Designing an antibody Fv against a nucleoid-associated protein

Our target is a nucleoid-associated protein from Micromonosporaceae, or possibly one domain of it: MSEPQQPTVEDLVAAGKAFEQQMRTAQAQLGNALVTGRSADGTVVVLASGLGQVKAVQVNPVVFDNRDAAALQDAIMQSIRAAGANAAALAREKMGPIEINLH

The starting Fv, numbered sequentially along each chain, is: VH: QVQLKQSGAELMKPGASVKISCKATGYFFPQHWMEWVKQRPGHGLEWIGEIFPHSGKTNYNEKFKGKATLTADTSSNTAYMQLSSLTSEDSAVYYCARQHPYDIGGKIILVFDFWGQGTSVTVSS VL: DIQLTQSPASLSASVGETVTITCRASGNINNRVAWYQQKQGKSPQLLVYNANTLADGVPSRFSGSGSGTQYSLKINSLQPEDFGNYYCQHYDLTSFTFGGGTKLELK

Modelled complex:
Amino acid sequence: MSEPQQPTVEDLVAAGKAFEQQMRTAQAQLGNALVTGRSADGTVVVLASGLGQVKAVQVNPVVFDNRDAAALQDAIMQSIRAAGANAAALAREKMGPIEINLH
Amino acid sequence: QVQLKQSGAELMKPGASVKISCKATGYFFPQHWMEWVKQRPGHGLEWIGEIFPHSGKTNYNEKFKGKATLTADTSSNTAYMQLSSLTSEDSAVYYCARQHPYDIGGKIILVFDFWGQGTSVTVSS
Amino acid sequence: DIQLTQSPASLSASVGETVTITCRASGNINNRVAWYQQKQGKSPQLLVYNANTLADGVPSRFSGSGSGTQYSLKINSLQPEDFGNYYCQHYDLTSFTFGGGTKLELK
């Protein structure tokens, strides 16, 4: 009786179902969660869900004072990337080390 | 059950520095901006600045640049504000508050939905 | 920077009265206004955001209104727990600004 017990097929099925339920719950929570991504200068903010769906974009009108389209484009890209990174960070917290694209 | 618990009251001498803590529970601390607000008697509320704990990125009210330094420790879910070179003008109650975003028809609305209990700082003359 | 002028600075009223507090912005703030209540000795609490949306758990006797540069908080049928300080707030993505506050006192 000193040998380790092997899990039964029923044990493995139960663990699999629990894992699937945890993933479904985490995905639902991520879909309802909101994160922001801001440009370095703070003039553009993107709001996204924890699953990475963009919900809103806001631009501070001060960005138009210089009529600098390149600066605005950089701020938009920075804010999109920040929102994506923040969504990914939230996903890692809710799901652990699992890749976020396994939705 | 979001809670923000701040460190206790401080009695300080002019020229000293003080560090106030704000411990968060009940939500995912790294992904919410933390705001700091000053309230002097009869002066209402003043926004000091904010920090994003995940990245450590900060934004300050110009009035408080050089006065306040915001940091965060995601391992302890605690935000900090250090006030330097204290004067009697720094005597106030200081609050931390959580920023929360809303999506309203594609418009981003930012609010302070939960506040700490406040930390009183008194600087002797 | 946008400045917020809140009026009146203080107000005395009786239980059951209806009061209105105003917040005027120095420029168009596009309904990016929140209202906070601070009872004596307590921290502020969110009442209204987006000018007219009640936060969860806020009684329906509170309402927010306005557009452009003029915003108001109305409290119908005042209750004893409504006395305290009220602040409007605006943000522009880079900063947050509070109004000067209104103290609502029992007459």
């Amino acid at each position: 009786m000193s040998e380790p017990q092997q899990p039964t097929v029923e044990d493995l099925v139960a663990a699999g179902k629990a894992f699937e339920q945890q993933m479904r719950t985490a995905q639902a929570q991520l879909g309802n969660a909101l994160v922001t991504g801001r440009s370095a200068d703070g003039t553009v903010v993107v709001l996204a869900s924890g699953l990475g769906q963009v919900k809103a974009v806001q631009v501070n009108p001060v960005v138009f004072d210089n009529r600098d389209a390149a600066a605005l484009q950089d701020a938009i890209m920075q804010s999109i990337r920040a929102a994506g990174a923040n969504a990914a960070a939230l996903a890692r917290e809710k799901m652990g080390p699992i890749e976020i694209n396994l939705h | 059950q979001v809670q923000l618990k701040q460190s206790g009251a401080e009695l300080m001498k002019p020229g000293a520095s003080v560090k106030i803590s704000c411990k968060a529970t009940g939500y995912f601390f790294p992904q919410h901006w933390m705001e700091w607000v000053k309230q002097r008697p009869g002066h209402g509320l003043e926004w000091i600045g904010e920090i994003f704990p995940h990245s450590g990125k900060t934004n300050y009210n110009e009035k408080f640049k050089g006065k306040a330094t915001l940091t965060a420790d995601t391992s302890s879910n605690t935000a900090y504000m250090q006030l330097s070179s204290l004067t009697s003008e720094d005597s106030a109650v200081y609050y931390c508050a959580r920023q929360h975003p809303y999506d309203i028809g594609g418009k981003i609305i930012l609010v302070f939905d939960f506040w700490g209990q406040g930390t009183s700082v008194t600087v002797s003359s | 920077d946008i400045q917020l002028t809140q009026s009146p600075a203080s107000l005395s009223a009786s239980v059951g009265e209806t009061v209105t507090i105003t917040c005027r912005a120095s420029g168009n703030i596009n309904n990016r206004v929140a209202w906070y209540q601070q009872k004596q000795g307590k921290s502020p609490q969110l009442l209204v955001y987006n000018a007219n949306t009640l936060a969860d758990g806020v009684p329906s006797r509170f309402s927010g209104s306005g557009s452009g540069t003029q915003y108001s908080l109305k409290i119908n049928s005042l209750q004893p727990e409504d006395f305290g300080n009220y602040y409007c707030q605006h943000y522009d993505l880079t900063s947050f600004t509070f109004g000067g506050g209104t103290k609502l006192e029992l007459k």

Every structure and binding outcome here is a computed prediction, and none has been measured.

We begin with VH histidine 54 to tyrosine, VL aspartate 92 to histidine and VL leucine 93 to glutamine. This mutant ranks worse than the start, which remains our template. VH Tyr54 still rests on target Ala89, but VL His92 loses a backbone hydrogen bond to target Asn60. VL Gln93 bonds to Asn60 while giving up the leucine's packing on Val45 and Gln58. We cannot apportion the blame.

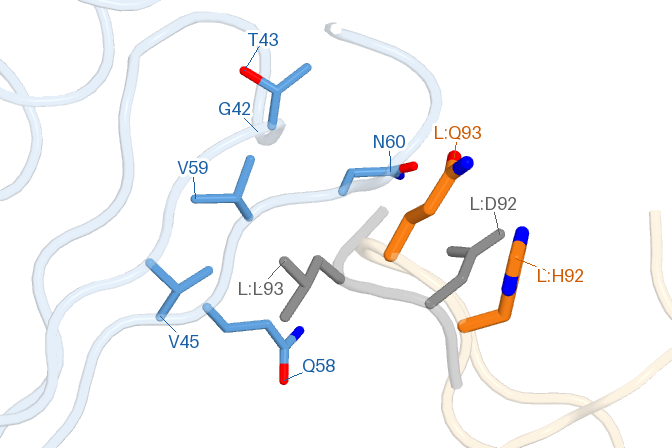
VL leucine 93 to glutamine and aspartate 92 to histidine near target Val45, Gln58 and Asn60, with old side chains gray, new ones orange and target residues blue. These views use one predicted model apiece and draw its polar contacts as dashes; only those that persist from model to model count as bonds in the text.

Next come VH phenylalanine 28 to glutamine, phenylalanine 52 to glutamate and leucine 110 to valine. The ranking hardly moves, so the template stays. VH Gln28 covers target Leu90 and Glu93 as the ring did, VH Glu52 trades packing on target Asn86 for a hydrogen bond, and VH position 110 loses only a glancing contact.

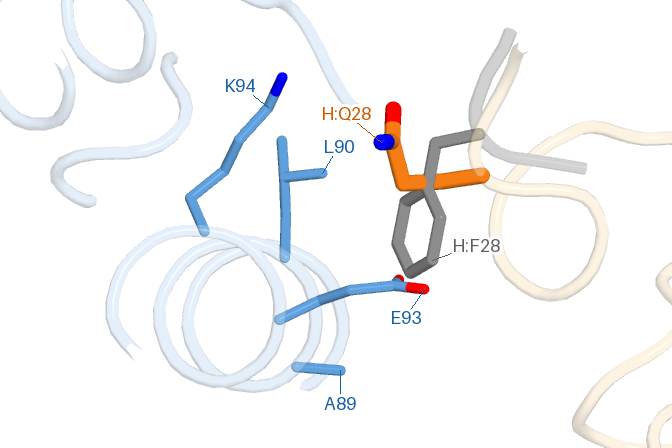
VH phenylalanine 28 to glutamine beside target Ala89, Leu90 and Glu93.

Now take VH phenylalanine 52 to aspartate, with VL aspartate 92 and threonine 94 both to glycine. The mutant ranks better and becomes the template. Yet VH Asp52 and VL Gly92 make no steady contact, and VL Gly94 only grazes target Arg38. The gains lie elsewhere: VH Phe28 reaches target Ala89, while VH Gln31 and Lys57 bond to the target backbone at Leu34 and Ala40. Perhaps smaller residues let the loops settle differently, though no single substitution can be credited.

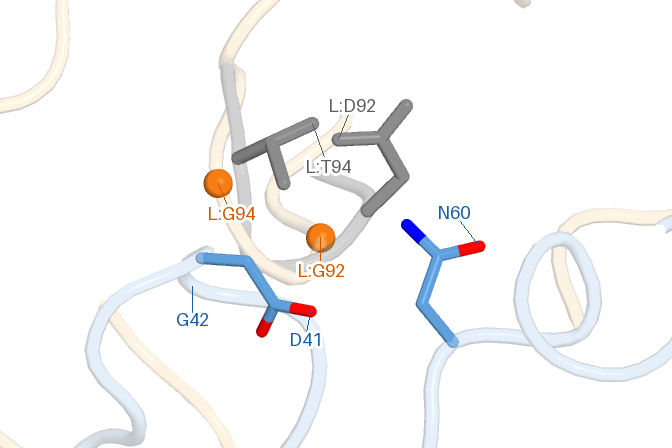
VL threonine 94 and aspartate 92 to glycine near target Asp41, Gly42 and Asn60.

With VH isoleucine 108 to valine and VL arginine 32 to lysine, the ranking is about the same, and neither is kept. The shorter valine loses target Val45 but holds the rest of its patch, including Leu47 and Ala56. The lysine preserves the hydrogen bond to target Gln58.

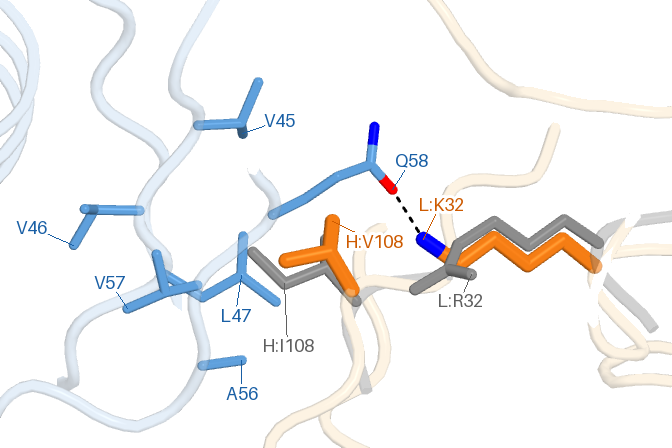
VH isoleucine 108 to valine and VL arginine 32 to lysine against target Val45, Leu47, Ala56 and Gln58.

VH glutamine 99 to glutamate, on its own, ranks better and is carried forward. In this CDR-H3 position, a hydrogen bond to target Arg38 becomes a salt bridge. The side chain keeps its shape and gains a complementary charge, which probably explains the improvement. VL Gly92 and Gly94 also gain backbone bonds to target Asn60 and Gly42.

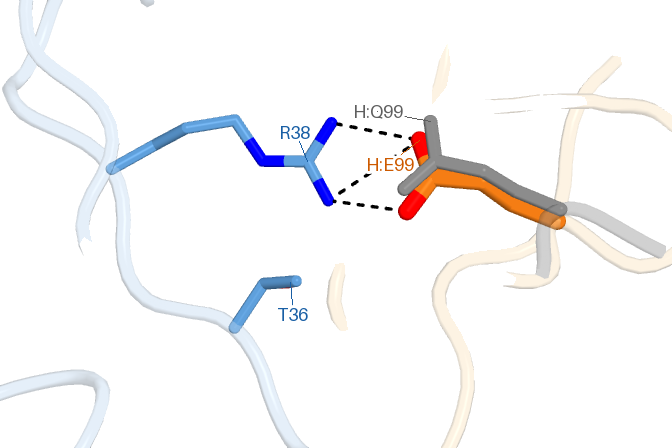
VH glutamine 99 to glutamate beside target Thr36 and Arg38.

Changing VH histidine 54 to leucine and lysine 107 to arginine leaves the ranking level and the template unchanged. The leucine adds target Ala89 to the histidine's helix contacts, Ala85 and Asn86, with no evident benefit. Either basic residue only brushes target Gln58.

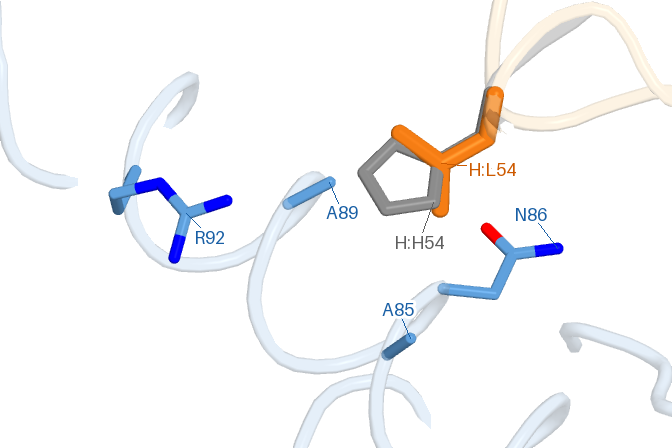
VH histidine 54 to leucine against target Ala85, Asn86 and Ala89.

Another mutant combines VH lysine 57 to asparagine, proline 101 to alanine and lysine 107 to proline. It ties with the template and is set aside. VH Asn57 lets go of target Ala40, and VH Ala101 only skims Leu34, Thr36 and Leu47, where proline sat snugly. VH position 107 stays marginal. A new salt bridge from VH Asp103 to target Lys55 may offset the losses.

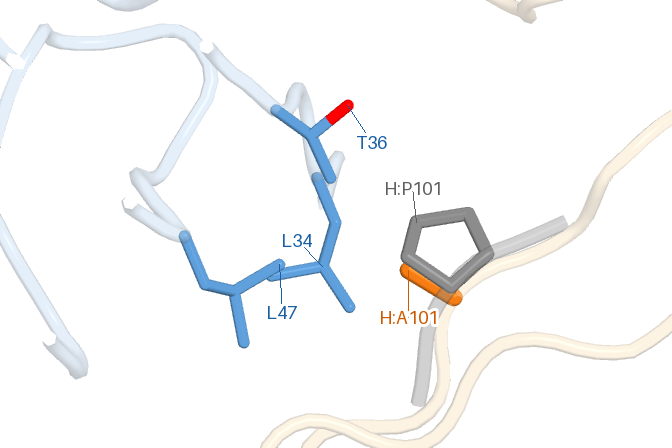
VH proline 101 to alanine over target Leu34, Thr36 and Leu47.

VH proline 101 to phenylalanine ranks far worse, and we keep the proline. The ring touches the same target residues and adds Val35, but VH Gln31, His54 and Ile108 each lose a contact. The likely reading is that a bulky group against these strands displaces the rest of the interface.

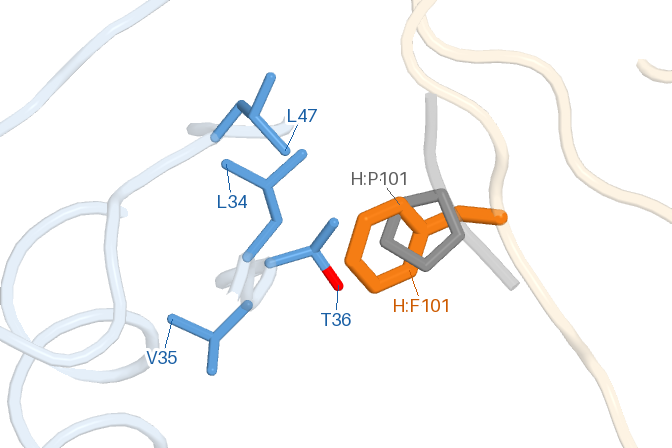
VH proline 101 to phenylalanine over target Leu34, Val35, Thr36 and Leu47.

For VH glutamate 99 to tyrosine, the result is a far worse ranking, so glutamate stays. Tyrosine lies against target Arg38 and hydrogen-bonds to it, but cannot form the salt bridge. VH His54 also slips off target Ala85 and Asn86. Both lost charge and added bulk may matter.

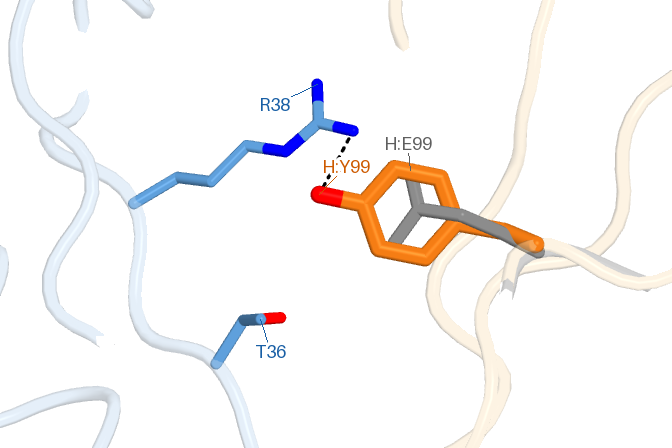
VH glutamate 99 to tyrosine beside target Thr36 and Arg38.

Pairing VH lysine 57 to glutamine with VH aspartate 103 to leucine ranks better, giving us a new template. Where lysine leaned on target Ala40, glutamine hydrogen-bonds to the backbone of Arg38 and Ser39. Leucine meets target Leu47 as aspartate did, but offers it a hydrophobic partner. Either substitution, or both, could be responsible.

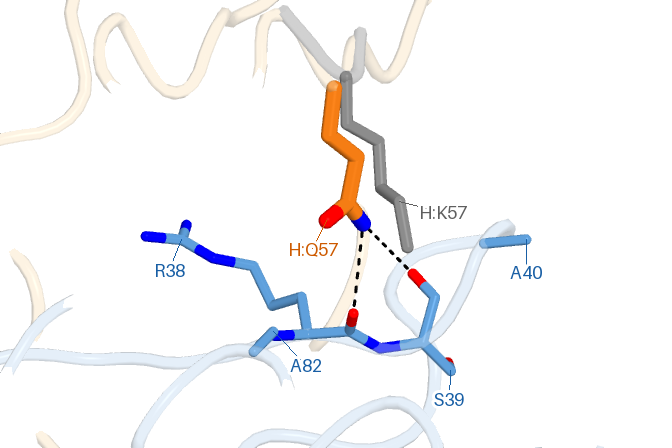
VH lysine 57 to glutamine near target Arg38, Ser39 and Ala40.

We then try VH proline 101 to aspartate, VL tyrosine 91 to phenylalanine and VL glycine 92 to asparagine. This ranks far worse and is dropped. VH Asp101 loses target Leu34 and Thr36, leaving a charge against Leu47, plausibly a poor match. But VL Asn92 also loses the backbone bond to target Asn60, and VL Phe91 a faint touch on Val45, so the cause may be shared.

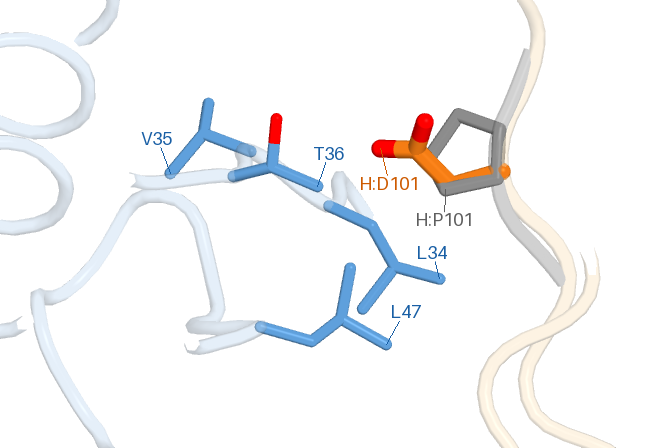
VH proline 101 to aspartate over target Leu34, Thr36 and Leu47.

VH phenylalanine 28 to valine, VH glutamate 35 to histidine and VL glycine 94 to arginine together rank worse than the template, which stands. The valine no longer reaches target Ala89, and the histidine removes an acid from the fringe of Arg38. The arginine lies on target Asp41 and Gly42, without glycine's backbone bond to Gly42. Any of these losses might contribute.

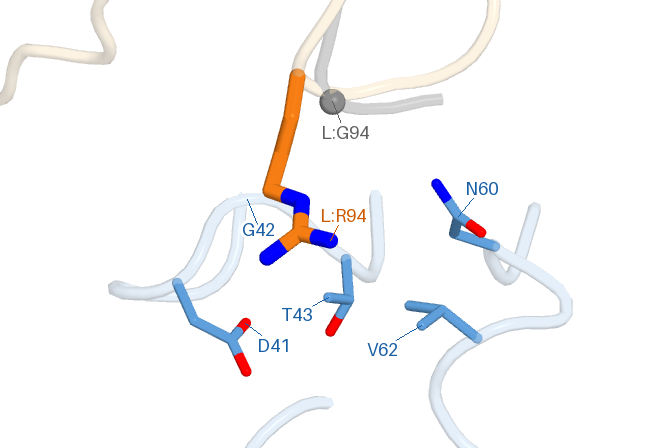
VL glycine 94 to arginine near target Asp41 and Gly42.

Alone, VH aspartate 52 to valine ranks worse and is discarded. In the current template, this CDR-H2 aspartate hydrogen-bonds to target Asn86. Valine has no polar group to do that and hardly reaches it. New bonds from VH Gln31 and Trp33 apparently fail to compensate.

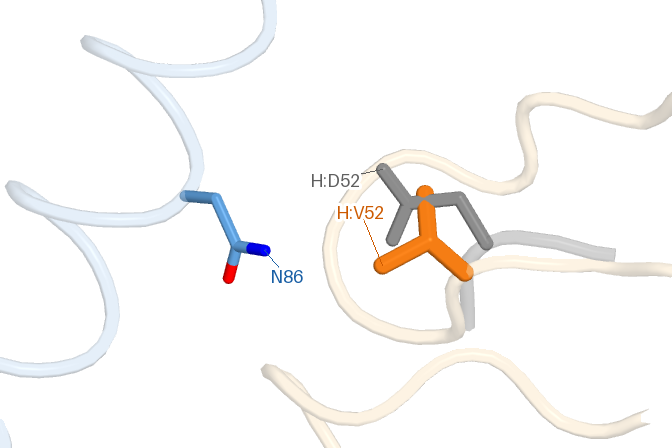
VH aspartate 52 to valine beside target Asn86.

VL leucine 93 to serine makes no real difference, and leucine is retained. Serine swaps packing on target Gln58 for a hydrogen bond, while the backbone bond to Asn60 survives. A large hydrophobic side chain seems dispensable here.

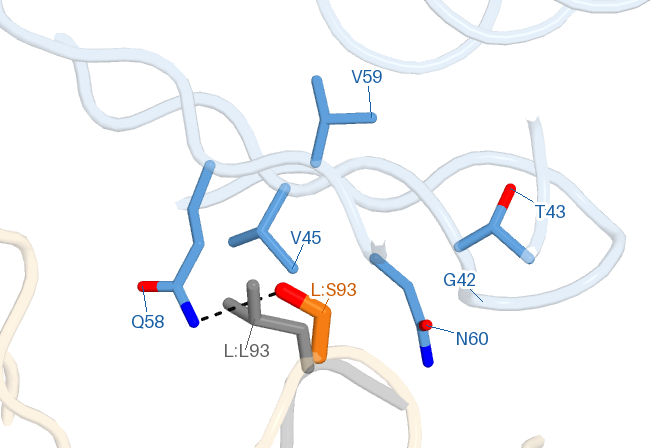
VL leucine 93 to serine near target Gln58 and Asn60.

A mutant with VH aspartate 52 to leucine and VL tyrosine 91 to serine ranks worse, leaving the template in place. Leucine, like valine, forfeits the hydrogen bond to target Asn86, and the serine loses a light contact with Val45. This fits a preference for polarity at VH position 52, although the second substitution clouds the comparison.

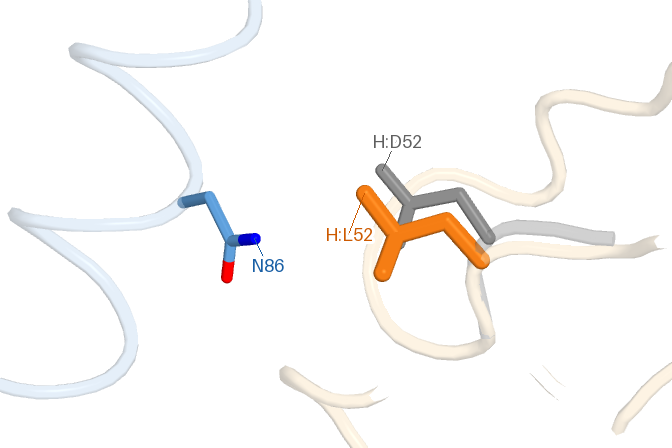
VH aspartate 52 to leucine beside target Asn86.

With VH leucine 110 to isoleucine, the ranking holds steady and the template is kept. Leucine grazes target Thr36 and Arg38, and isoleucine only Arg38, so little seems at stake.

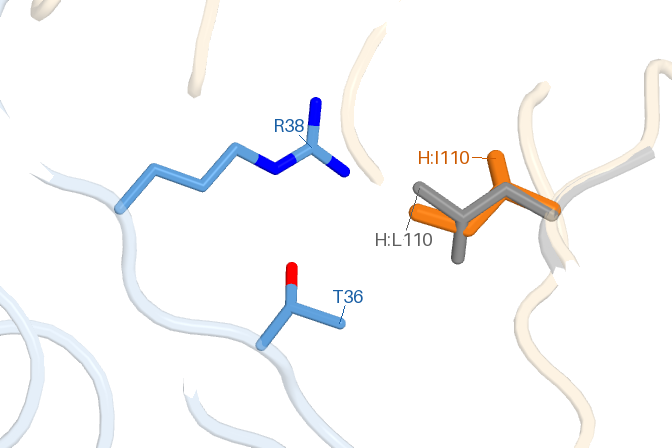
VH leucine 110 to isoleucine near target Thr36 and Arg38.

The best design, then, carries VH Asp52, Gln57, Glu99 and Leu103, with VL Gly92 and Gly94. It ranks far better than the start, and its interface is predicted with confidence.

Its sequence is: VH: QVQLKQSGAELMKPGASVKISCKATGYFFPQHWMEWVKQRPGHGLEWIGEIDPHSGQTNYNEKFKGKATLTADTSSNTAYMQLSSLTSEDSAVYYCAREHPYLIGGKIILVFDFWGQGTSVTVSS VL: DIQLTQSPASLSASVGETVTITCRASGNINNRVAWYQQKQGKSPQLLVYNANTLADGVPSRFSGSGSGTQYSLKINSLQPEDFGNYYCQHYGLGSFTFGGGTKLELK

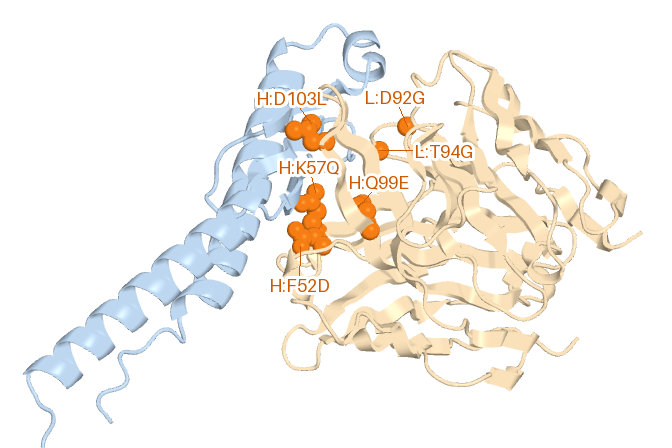
The final complex, with the target pale blue, the binder pale orange and side chains that differ from the start as orange spheres.

So what does this target want? The predictions favor acids around its Arg38, with VH Glu99 joining VH Glu50 while VH Trp33 packs alongside. On the strand surface around target Leu47, they favor compact, nonpolar VH Pro101 and aliphatic VH Leu103 and Ile108. Along the target helix, they favor a hydrogen-bonding partner for Asn86, here VH Asp52, with the more replaceable VH Phe28 and His54 packing nearby.

The favored design also bonds to the target backbone through VH Gln31, VH Gln57 and VL Gly94, and holds target Gln58 and Asn60 through VH Gly106 and VL Arg32, Gly92 and Leu93. VL position 93 and VH positions 107 and 110 appear forgiving. The predictions argue against aromatic bulk at VH 99 or 101 and aliphatic residues at VH 52. Less certainly, because those substitutions came in groups, they disfavor a negative charge at VH 101 and larger residues in place of the two VL glycines.